The target is a DUF7344 domain-containing protein from Halosimplex, possibly a single domain of it: MTVDDEDELDTAFELLADRRRRAVVEFLRAAPRGALELPALVDAVATECEADPDALASSLHHRHLPKLDDAGVVEFDREEGVVSYDSHPLVERCLDVAQSYRSDQWMHRSSKSD

The starting binder is a nanobody, numbered sequentially along its chain: QVQLVETGGGLVQPGGSLKLSCAASGSTSSIFQRGWYRQAPGKQRELVATMLFKYPLPSEDSVKGRFTISRDNAKNTVYLQMNSLKPEDTAVYYCNAKTFGGGINDYWGQGTQVTVSS

Predicted complex (target, then binder):
């Protein structure tokens, strides 16, 4: 493992240390064509994380989406209000491990909100 | 586990309309995405319409403006309203549901035949 590999791994862990950022990527990779309009993404993440959609919209727009975009994990088109996800093998592997761990009542209970 | 049952398929003339229904039972509170797919003979299954929770996602180009997905949450049912039907819309239509749990899980109905012919 090279120094560049260690930096990439550190970045992935830091990005995925927040449940909102994990949910963003999860919903995007499940979405057709890997893209969602911001209102749909906010509502889905708010439902999953049991958060107020208005408060979440602000933090996603100004903090979480820019952070994911700067890292090259998502593309945030502010003009069209669309967030898209291209394949990211390292992030996907980390999320699969996290999903396996979250297959308990937390995940199922959060998915009940509709 | 989620069980899905499609109804509403049938034979219709070009230009006609049909409304498909997909009732869900079982662990339905875990569903985050519902969708409609179709498969014509000799072709791959293709996405028609999807809904993320209660939010309909943009339509596929082939059905844009003609097909509308909607839901009745009290009945755990999603619908596909199909208008201006063409012979090219002839296919078996499947509904799909996605849940989280050790990855993303897909559940499929048995399909309902839609035939558009004179």
């Amino acid at each position: 493992m090279t120094v560049d590999d260690e930096d990439e791994l550190d970045t992935a862990f830091e990005l995925l240390a927040d449940r909102r950022r994990r949910a963003v990527v999860e919903f995007l990779r499940a979405a057709p064509r890997g893209a969602l309009e911001l209102p749909a993404l906010v509502d889905a993440v708010a439902t999953e994380c049991e958060a107020d959609p208005d408060a979440l919209a602000s933090s996603l727009h100004h903090r979480h989406l820019p952070k994911l975009d700067d890292a090259g994990v998502v593309e945030f088109d502010r003009e069209e209000g669309v967030v898209s996800y291209d394949s990211h093998p390292l992030v996907e592997r980390c999320l699969d491990v996290a999903q396996s761990y979250r297959s308990d009542q937390w995940m199922h209970r959060s998915s009940k909100s509709d | 586990q989620v069980q899905l049952v499609e109804t509403g398929g049938g034979l219709v003339q070009p230009g006609g309309s049909l409304k498909l229904s997909c009732a869900a039972s079982g662990s339905t509170s875990s569903i985050f995405q519902r969708g409609w797919y179709r498969q014509a003979p000799g072709k791959q299954r293709e996405l028609v319409a999807t809904m993320l929770f209660k939010y309909p996602l943009p339509s596929e180009d082939s059905v844009k403006g003609r097909f509308t997905i909607s839901r009745d949450n009290a009945k755990n049912t999603v619908y596909l309203q199909m208008n201006s039907l063409k012979p090219e819309d002839t296919a078996v239509y499947y509904c799909n549901a996605k849940t989280f749990g050790g990855g993303i899980n897909d559940y499929w109905g048995q399909g309902t035949q839609v035939t558009v012919s004179s």

All structures and binding outcomes here come from computation, and none has been measured.

Q: What happens when the binder's Ser29 changes to Asn in CDR1 and Tyr55 to Leu in CDR2?

A: The pair is predicted to be strongly deleterious, and the starting design remains the current lead. Ser29 has no stable contact with the target, whereas Tyr55 rests on the target's helical Pro39 and Ala40. The variant cannot be placed reliably. Losing the aromatic ring is a plausible cause, but this trial does not separate the substitutions.

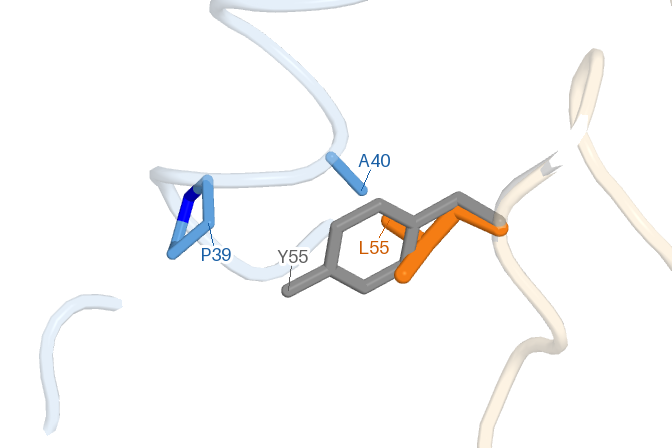
Tyr55 to Leu near target Pro39 and Ala40, with the variant laid onto the earlier pose, the old side chain gray, the new one orange and target residues blue. Each close-up shows one of several predicted models, with close polar atoms joined by dashes; the text counts only contacts that most of the models share.

Q: How does Leu52 to Ile, in CDR2, affect the binder?

A: It is predicted to be strongly deleterious and is dropped. Leu52 sits in a hydrophobic patch formed by the target's Phe27, Leu36 and Ala44, where two helices and a strand meet. With Ile, no dependable binding arrangement emerges. Ile is equally greasy but branches closer to the backbone, so shape probably matters here.

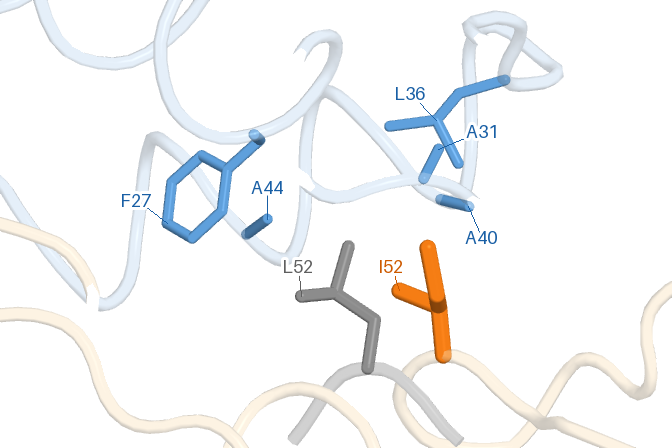
Leu52 to Ile, with target Phe27, Ala31, Leu36, Ala40 and Ala44.

Q: What does Phe53 to Ile, in CDR2, do?

A: This substitution is predicted to be beneficial, and the variant becomes the current lead. Phe53 lies against the target's Phe27, Ala44 and Thr47, while Ile keeps Ala44 and Thr47 and lets go of Phe27. Since the design improves while giving up a contact, the ring may be bulkier than this spot comfortably allows.

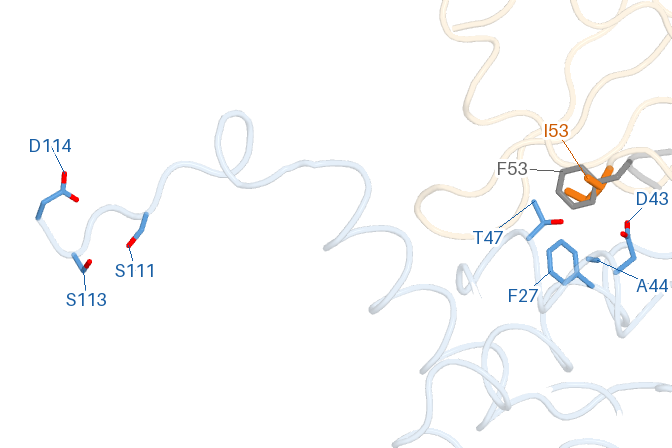
Phe53 to Ile, with target residues including Phe27, Asp43, Ala44 and Thr47.

Q: How does the binder fare with Pro58 to Tyr in CDR2?

A: The change is predicted to be strongly deleterious, so the current lead stands. Pro58 only grazes the target's Glu37, and the Tyr variant has no trustworthy position on the target. So light a contact does not explain the loss. Proline restricts the backbone, and replacing it in this setting may unsettle the loop.

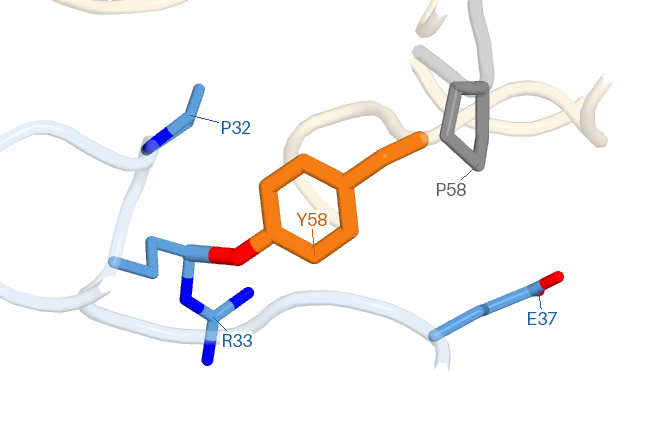
Pro58 to Tyr, with target Pro32, Arg33 and Glu37.

Q: What comes of making Leu57 to Ile and Pro58 to Tyr together in CDR2?

A: Together they are predicted to be beneficial, and both are carried forward. Ile57 keeps the contacts that Leu makes with the target's Pro32 and Leu36. Tyr58 trades proline's faint touch on Glu37 for packing against the target's loop residues Pro32 and Arg33, both good partners for an aromatic ring. Elsewhere, binder Tyr55 gains target Asp43, and binder Ile53 loses target Thr47.

Because Tyr58 alone is unfavorable, its effect evidently depends on its neighbor. Ile57 may hold the backbone in a shape that accommodates the ring, although Ile57 is not tested by itself.

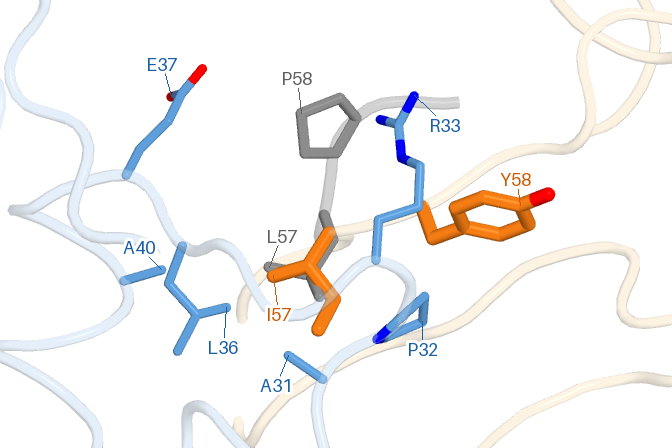
Leu57 to Ile and Pro58 to Tyr, with target residues including Pro32, Arg33, Leu36 and Glu37.

Q: What is the effect of Ile53 to Gly in CDR2?

A: It is predicted to be beneficial, and Gly53 joins the current lead. Ile packs against the target's Ala44, whereas Gly merely brushes Asp43. The binder's Lys54 also loses its packing and salt bridge with that aspartate. These losses do not account for a gain. Glycine may relieve crowding beside the target helix, or permit a backbone turn that other residues resist.

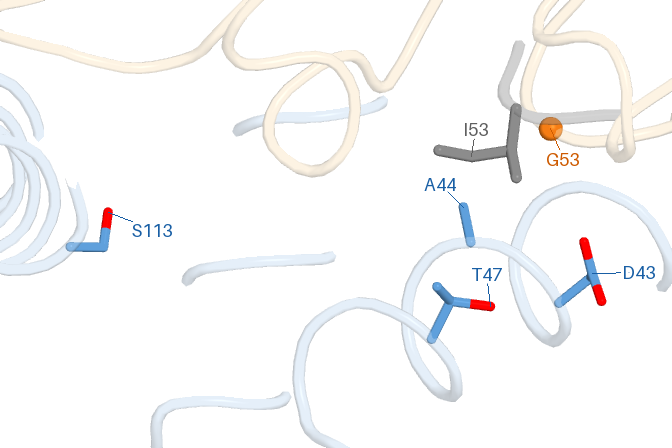
Ile53 to Gly, with target Asp43, Ala44, Thr47 and Ser113.

Q: How do Gly53 to Lys and Tyr55 to Val, both in CDR2, turn out?

A: The combination is predicted to be strongly deleterious, and neither is kept. Position 53 leaves the target's Asp43 and forms a backbone hydrogen bond to Glu37. Val55 gives up the tyrosine's hold on target Pro39, Ala40 and Asp43, and only skims Glu37, Glu80 and Val82. The new partners suggest that the binder has shifted on the target, and either substitution could be responsible.

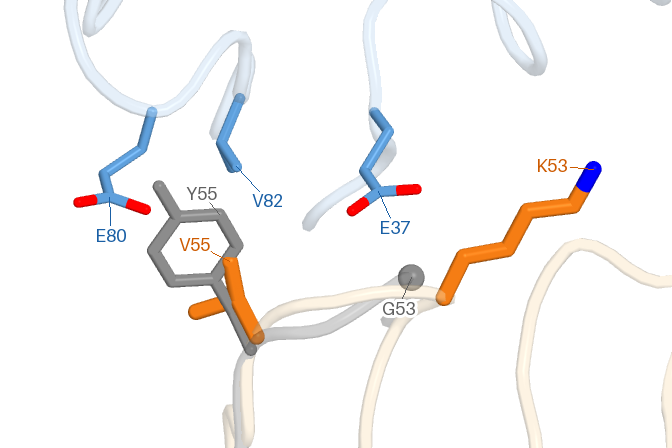
Gly53 to Lys and Tyr55 to Val, with target Glu37, Glu80 and Val82 and the old binder laid onto the new pose.

Q: What does Leu52 to Ile do in a CDR2 that carries Gly53, Ile57 and Tyr58?

A: Once again it is predicted to be strongly deleterious, and Leu stays. Ile52 still meets the target's Leu36 and Ala44 but no longer reaches Phe27, and the binder's Tyr58 comes away from target Arg33. Leucine branches farther from the backbone, which seems to let it span the whole hydrophobic patch.

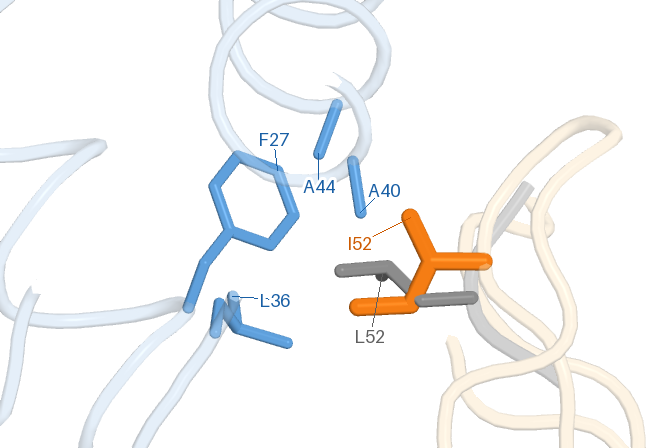
Leu52 to Ile, with target Phe27, Leu36, Ala40 and Ala44.

Q: How does the binder respond to Ile104 to Val in CDR3?

A: This one is predicted to be neutral, leaving the current lead unchanged. Ile104 leans on the target's helical Ala30, while Val, one carbon smaller, makes no lasting contact. That bit of packing apparently contributes little.

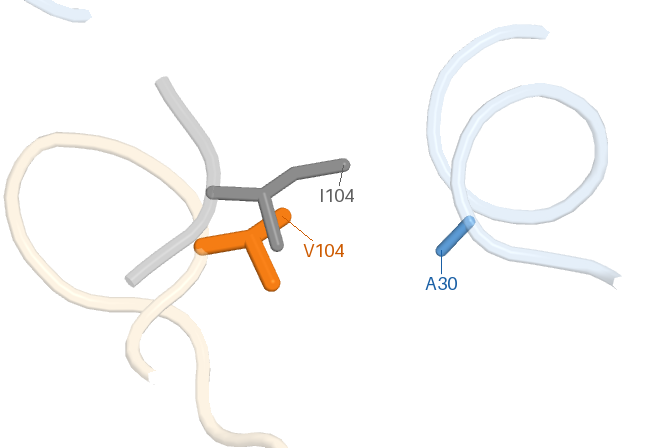
Ile104 to Val, with target Ala30.

Q: What follows from Gln33 to Ala in CDR1 together with Leu52 to Ile in CDR2?

A: The pair is predicted to be strongly deleterious and is set aside. In the current lead, Gln33 hydrogen-bonds to the backbone of the target's Ala30, and Leu52 nestles among target Phe27, Leu36 and Ala44. The variant's placement is uncertain. An Ala side chain cannot make that hydrogen bond, but Ile52 alone is already very unfavorable, so the value of Gln33 remains unknown.

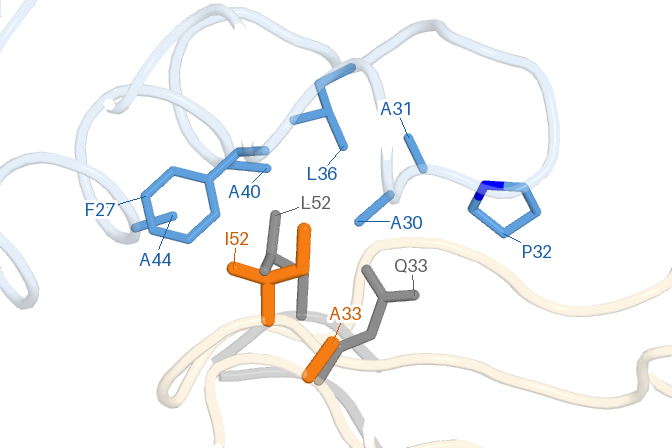
Gln33 to Ala and Leu52 to Ile, with target residues including Phe27, Ala30, Leu36 and Ala44.

Q: What about Ser27 to Thr in CDR1 with Gly102 to Asn in CDR3?

A: These substitutions are predicted to be neutral together, and they are not adopted. Neither Ser nor Thr at binder position 27 engages the target consistently. Gly102 forms a backbone-to-backbone hydrogen bond with the target's helical Gln99, which Asn exchanges for light contact with Gln99, Ser100 and Ser103. A small polar side chain seems tolerable beside this polar surface, and the hydrogen bond may be dispensable.

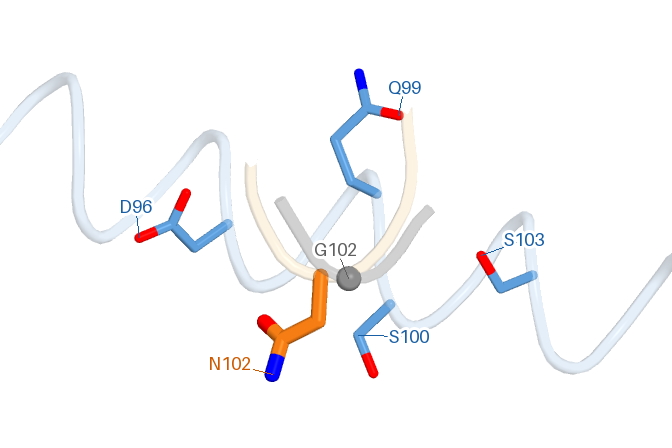
Gly102 to Asn, with target Asp96, Gln99, Ser100 and Ser103.

Q: How do Gly103 to Val and Ile104 to Val, in CDR3, affect the design?

A: They are predicted to be deleterious as a pair, so the current lead holds. Val103 packs on the target's Gln99, which Gly only grazes, and Val104 leaves target Ala30 for faint contact with Glu26 and Gln99. Binder Gly101 gains a backbone hydrogen bond to target Arg102, but binder Leu52 loses target Phe27.

Val104 alone is neutral, which points to Val103 or the combination. A branched residue replacing flexible glycine may reshape CDR3 and tilt the binder away from the hydrophobic patch.

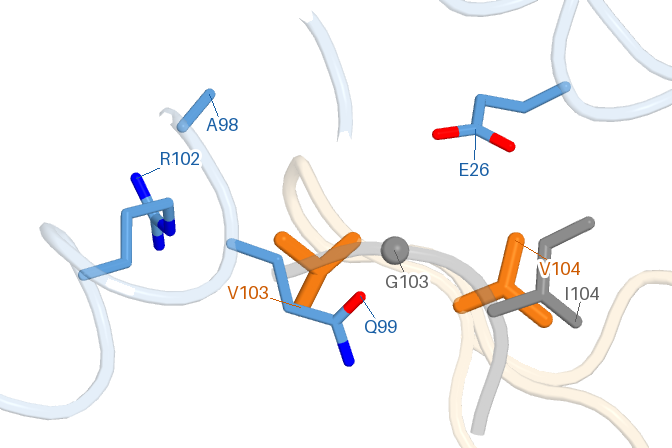
Gly103 to Val and Ile104 to Val, with target Glu26, Ala98, Gln99 and Arg102 and the old binder laid onto the new pose.

Q: What results from Phe100 to Val and Gly101 to Arg in CDR3?

A: The double substitution is predicted to be deleterious and is discarded. Phe100 lies against the target's Glu26, Phe27 and Gln99, whereas Val only brushes Glu26, Glu48 and Gln99. Gly101 lightly touches target Gln99, Ser103 and Trp106, and Arg retains just Ser103. Binder Leu52 also loses target Phe27. Poorer coverage of that aromatic residue is a likely cost, though the trial cannot apportion it between the substitutions.

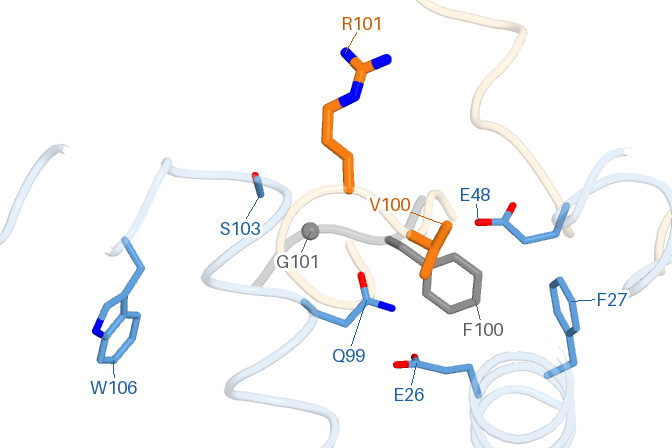
Phe100 to Val and Gly101 to Arg, with target residues including Glu26, Phe27, Gln99 and Ser103.

Q: What does Phe32 to Tyr do in CDR1?

A: It is predicted to be strongly deleterious, and Phe is retained. The binder's Phe32 presses against the target's Phe27 and Ala30, and the Tyr variant yields no credible complex. Tyrosine adds only a hydroxyl, which may lack room or a hydrogen-bond partner on this nonpolar helix face.

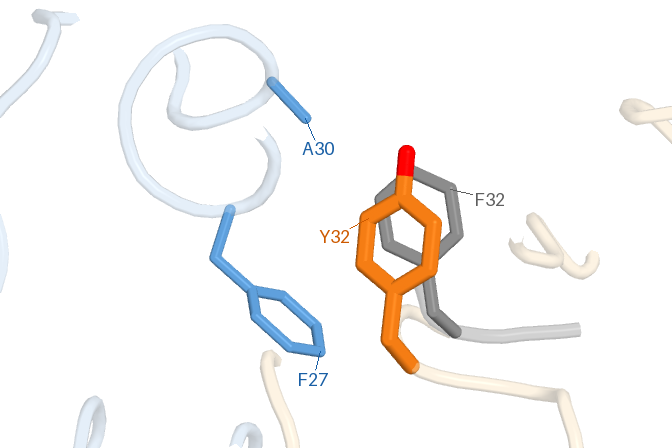
Phe32 to Tyr, with target Phe27 and Ala30.

Q: How does Thr50 to Leu, in CDR2, fare?

A: The substitution is predicted to be strongly deleterious and is not kept. Both Thr and Leu pack against the target's Pro32, so the contacts leave the loss unexplained. The larger Leu might crowd that target loop or disturb neighboring binder side chains.

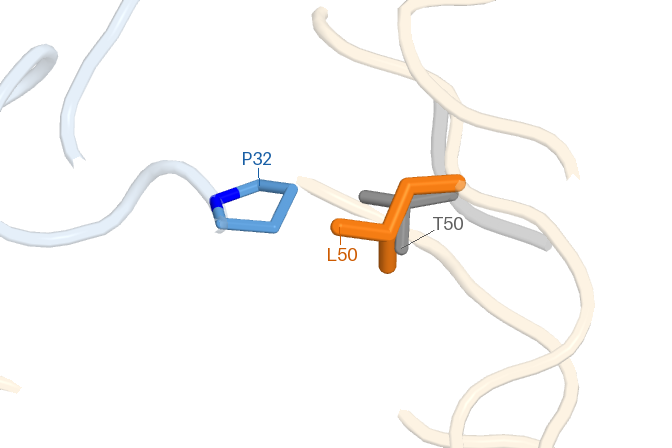
Thr50 to Leu, with target Pro32.

Q: What is the outcome of Tyr55 to Val, in CDR2, on its own?

A: Val55 is predicted to be strongly deleterious, so Tyr remains. The tyrosine covers the target's Pro39, Ala40 and Asp43, and with Val the binder's position becomes doubtful. A short, branched side chain probably cannot replace a flat ring on this helix. This change could by itself account for the earlier result with Lys53.

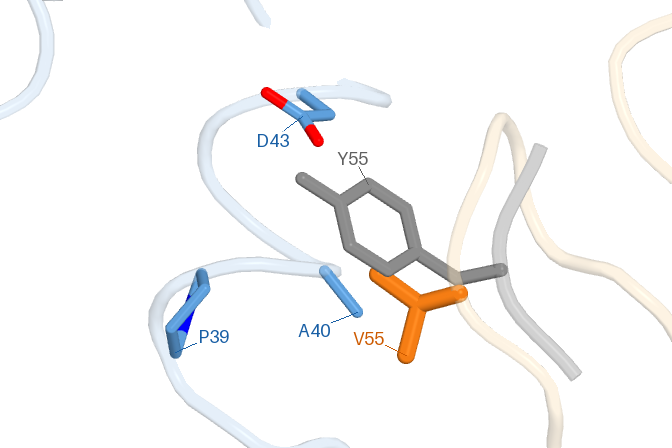
Tyr55 to Val, with target Pro39, Ala40 and Asp43.

Q: How does the design respond to Gly53 to Ala in CDR2?

A: The change is predicted to be deleterious, and the current lead keeps Gly. Both residues make only glancing contact with the target's Asp43, so the contacts offer no explanation. That even a methyl group carries a cost fits the earlier progression from Phe to Ile to Gly, suggesting tight space or a need for glycine's backbone freedom.

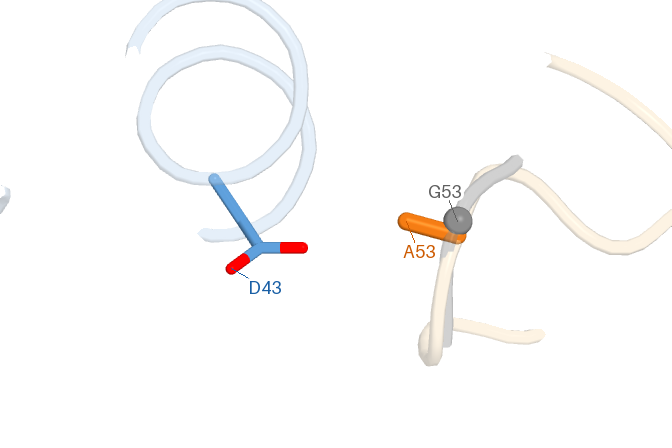
Gly53 to Ala, with target Asp43.

Q: What happens with Tyr55 to Met in CDR2?

A: Met55 is predicted to be strongly deleterious and is not carried forward. Tyr lies across the target's Pro39, Ala40 and Asp43, while the Met variant cannot be positioned with any assurance. Met has length and hydrophobicity but no ring. Together with the Val variant and, less cleanly, the Leu variant, this suggests that the site favors a broad, rigid aromatic face.

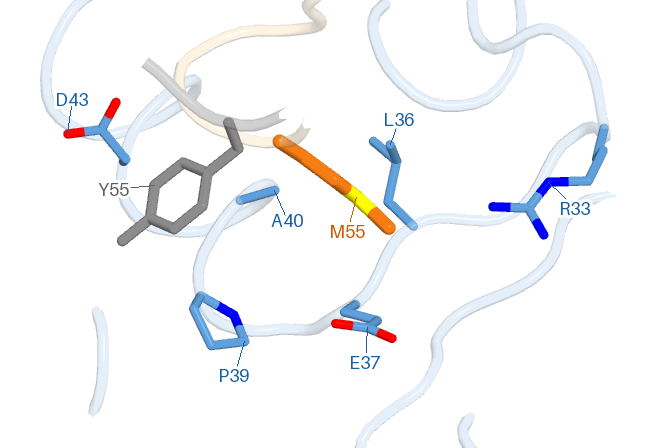
Tyr55 to Met, laid onto the earlier pose, with target residues including Pro39, Ala40 and Asp43.

The best design overall carries Phe53 to Gly, Leu57 to Ile and Pro58 to Tyr. It is predicted to be much better than the starting design, and its interface is modelled with confidence. Its sequence is: QVQLVETGGGLVQPGGSLKLSCAASGSTSSIFQRGWYRQAPGKQRELVATMLGKYPIYSEDSVKGRFTISRDNAKNTVYLQMNSLKPEDTAVYYCNAKTFGGGINDYWGQGTQVTVSS

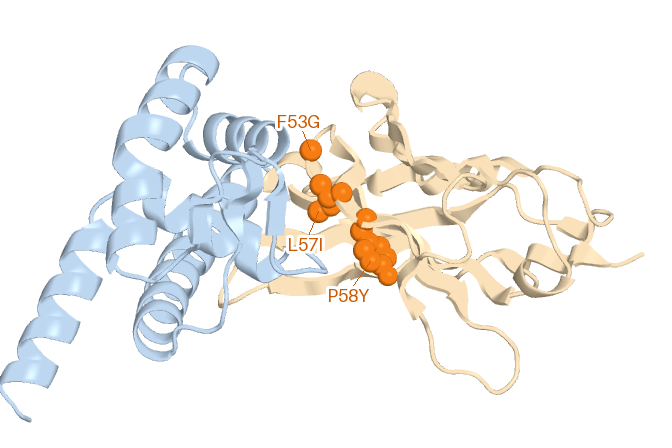
The whole final complex, with the target pale blue, the binder pale orange and the side chains that differ from the start as orange spheres.

The predictions favor a binder that covers the target's hydrophobic patch around Phe27 with precisely shaped side chains: Leu at 52, reaching target Phe27, Leu36 and Ala44, and Phe at 32, against Phe27 and Ala30. Phe100 also covers target Phe27 and appears worth keeping, though it is never changed alone. Along the neighboring target helix, the preference is for Tyr at 55 over Pro39, Ala40 and Asp43, with Gly at 53. Around the target's Pro32, Arg33 and Leu36, it is for compact Thr at 50 and the pairing of Ile57 with Tyr58.

Binder Leu47 on target Pro32 and the hydrogen bond from binder Gln33 to target Ala30 persist, but their importance is untested in isolation. Binder positions 27, 102 and 104 tolerate the modest changes tried. The predictions argue against Ile at 52, Tyr at 32, Leu at 50, a side chain at 53, a nonaromatic residue at 55, Tyr58 without Ile57, and CDR3 changes that draw Leu52 away from the target's Phe27.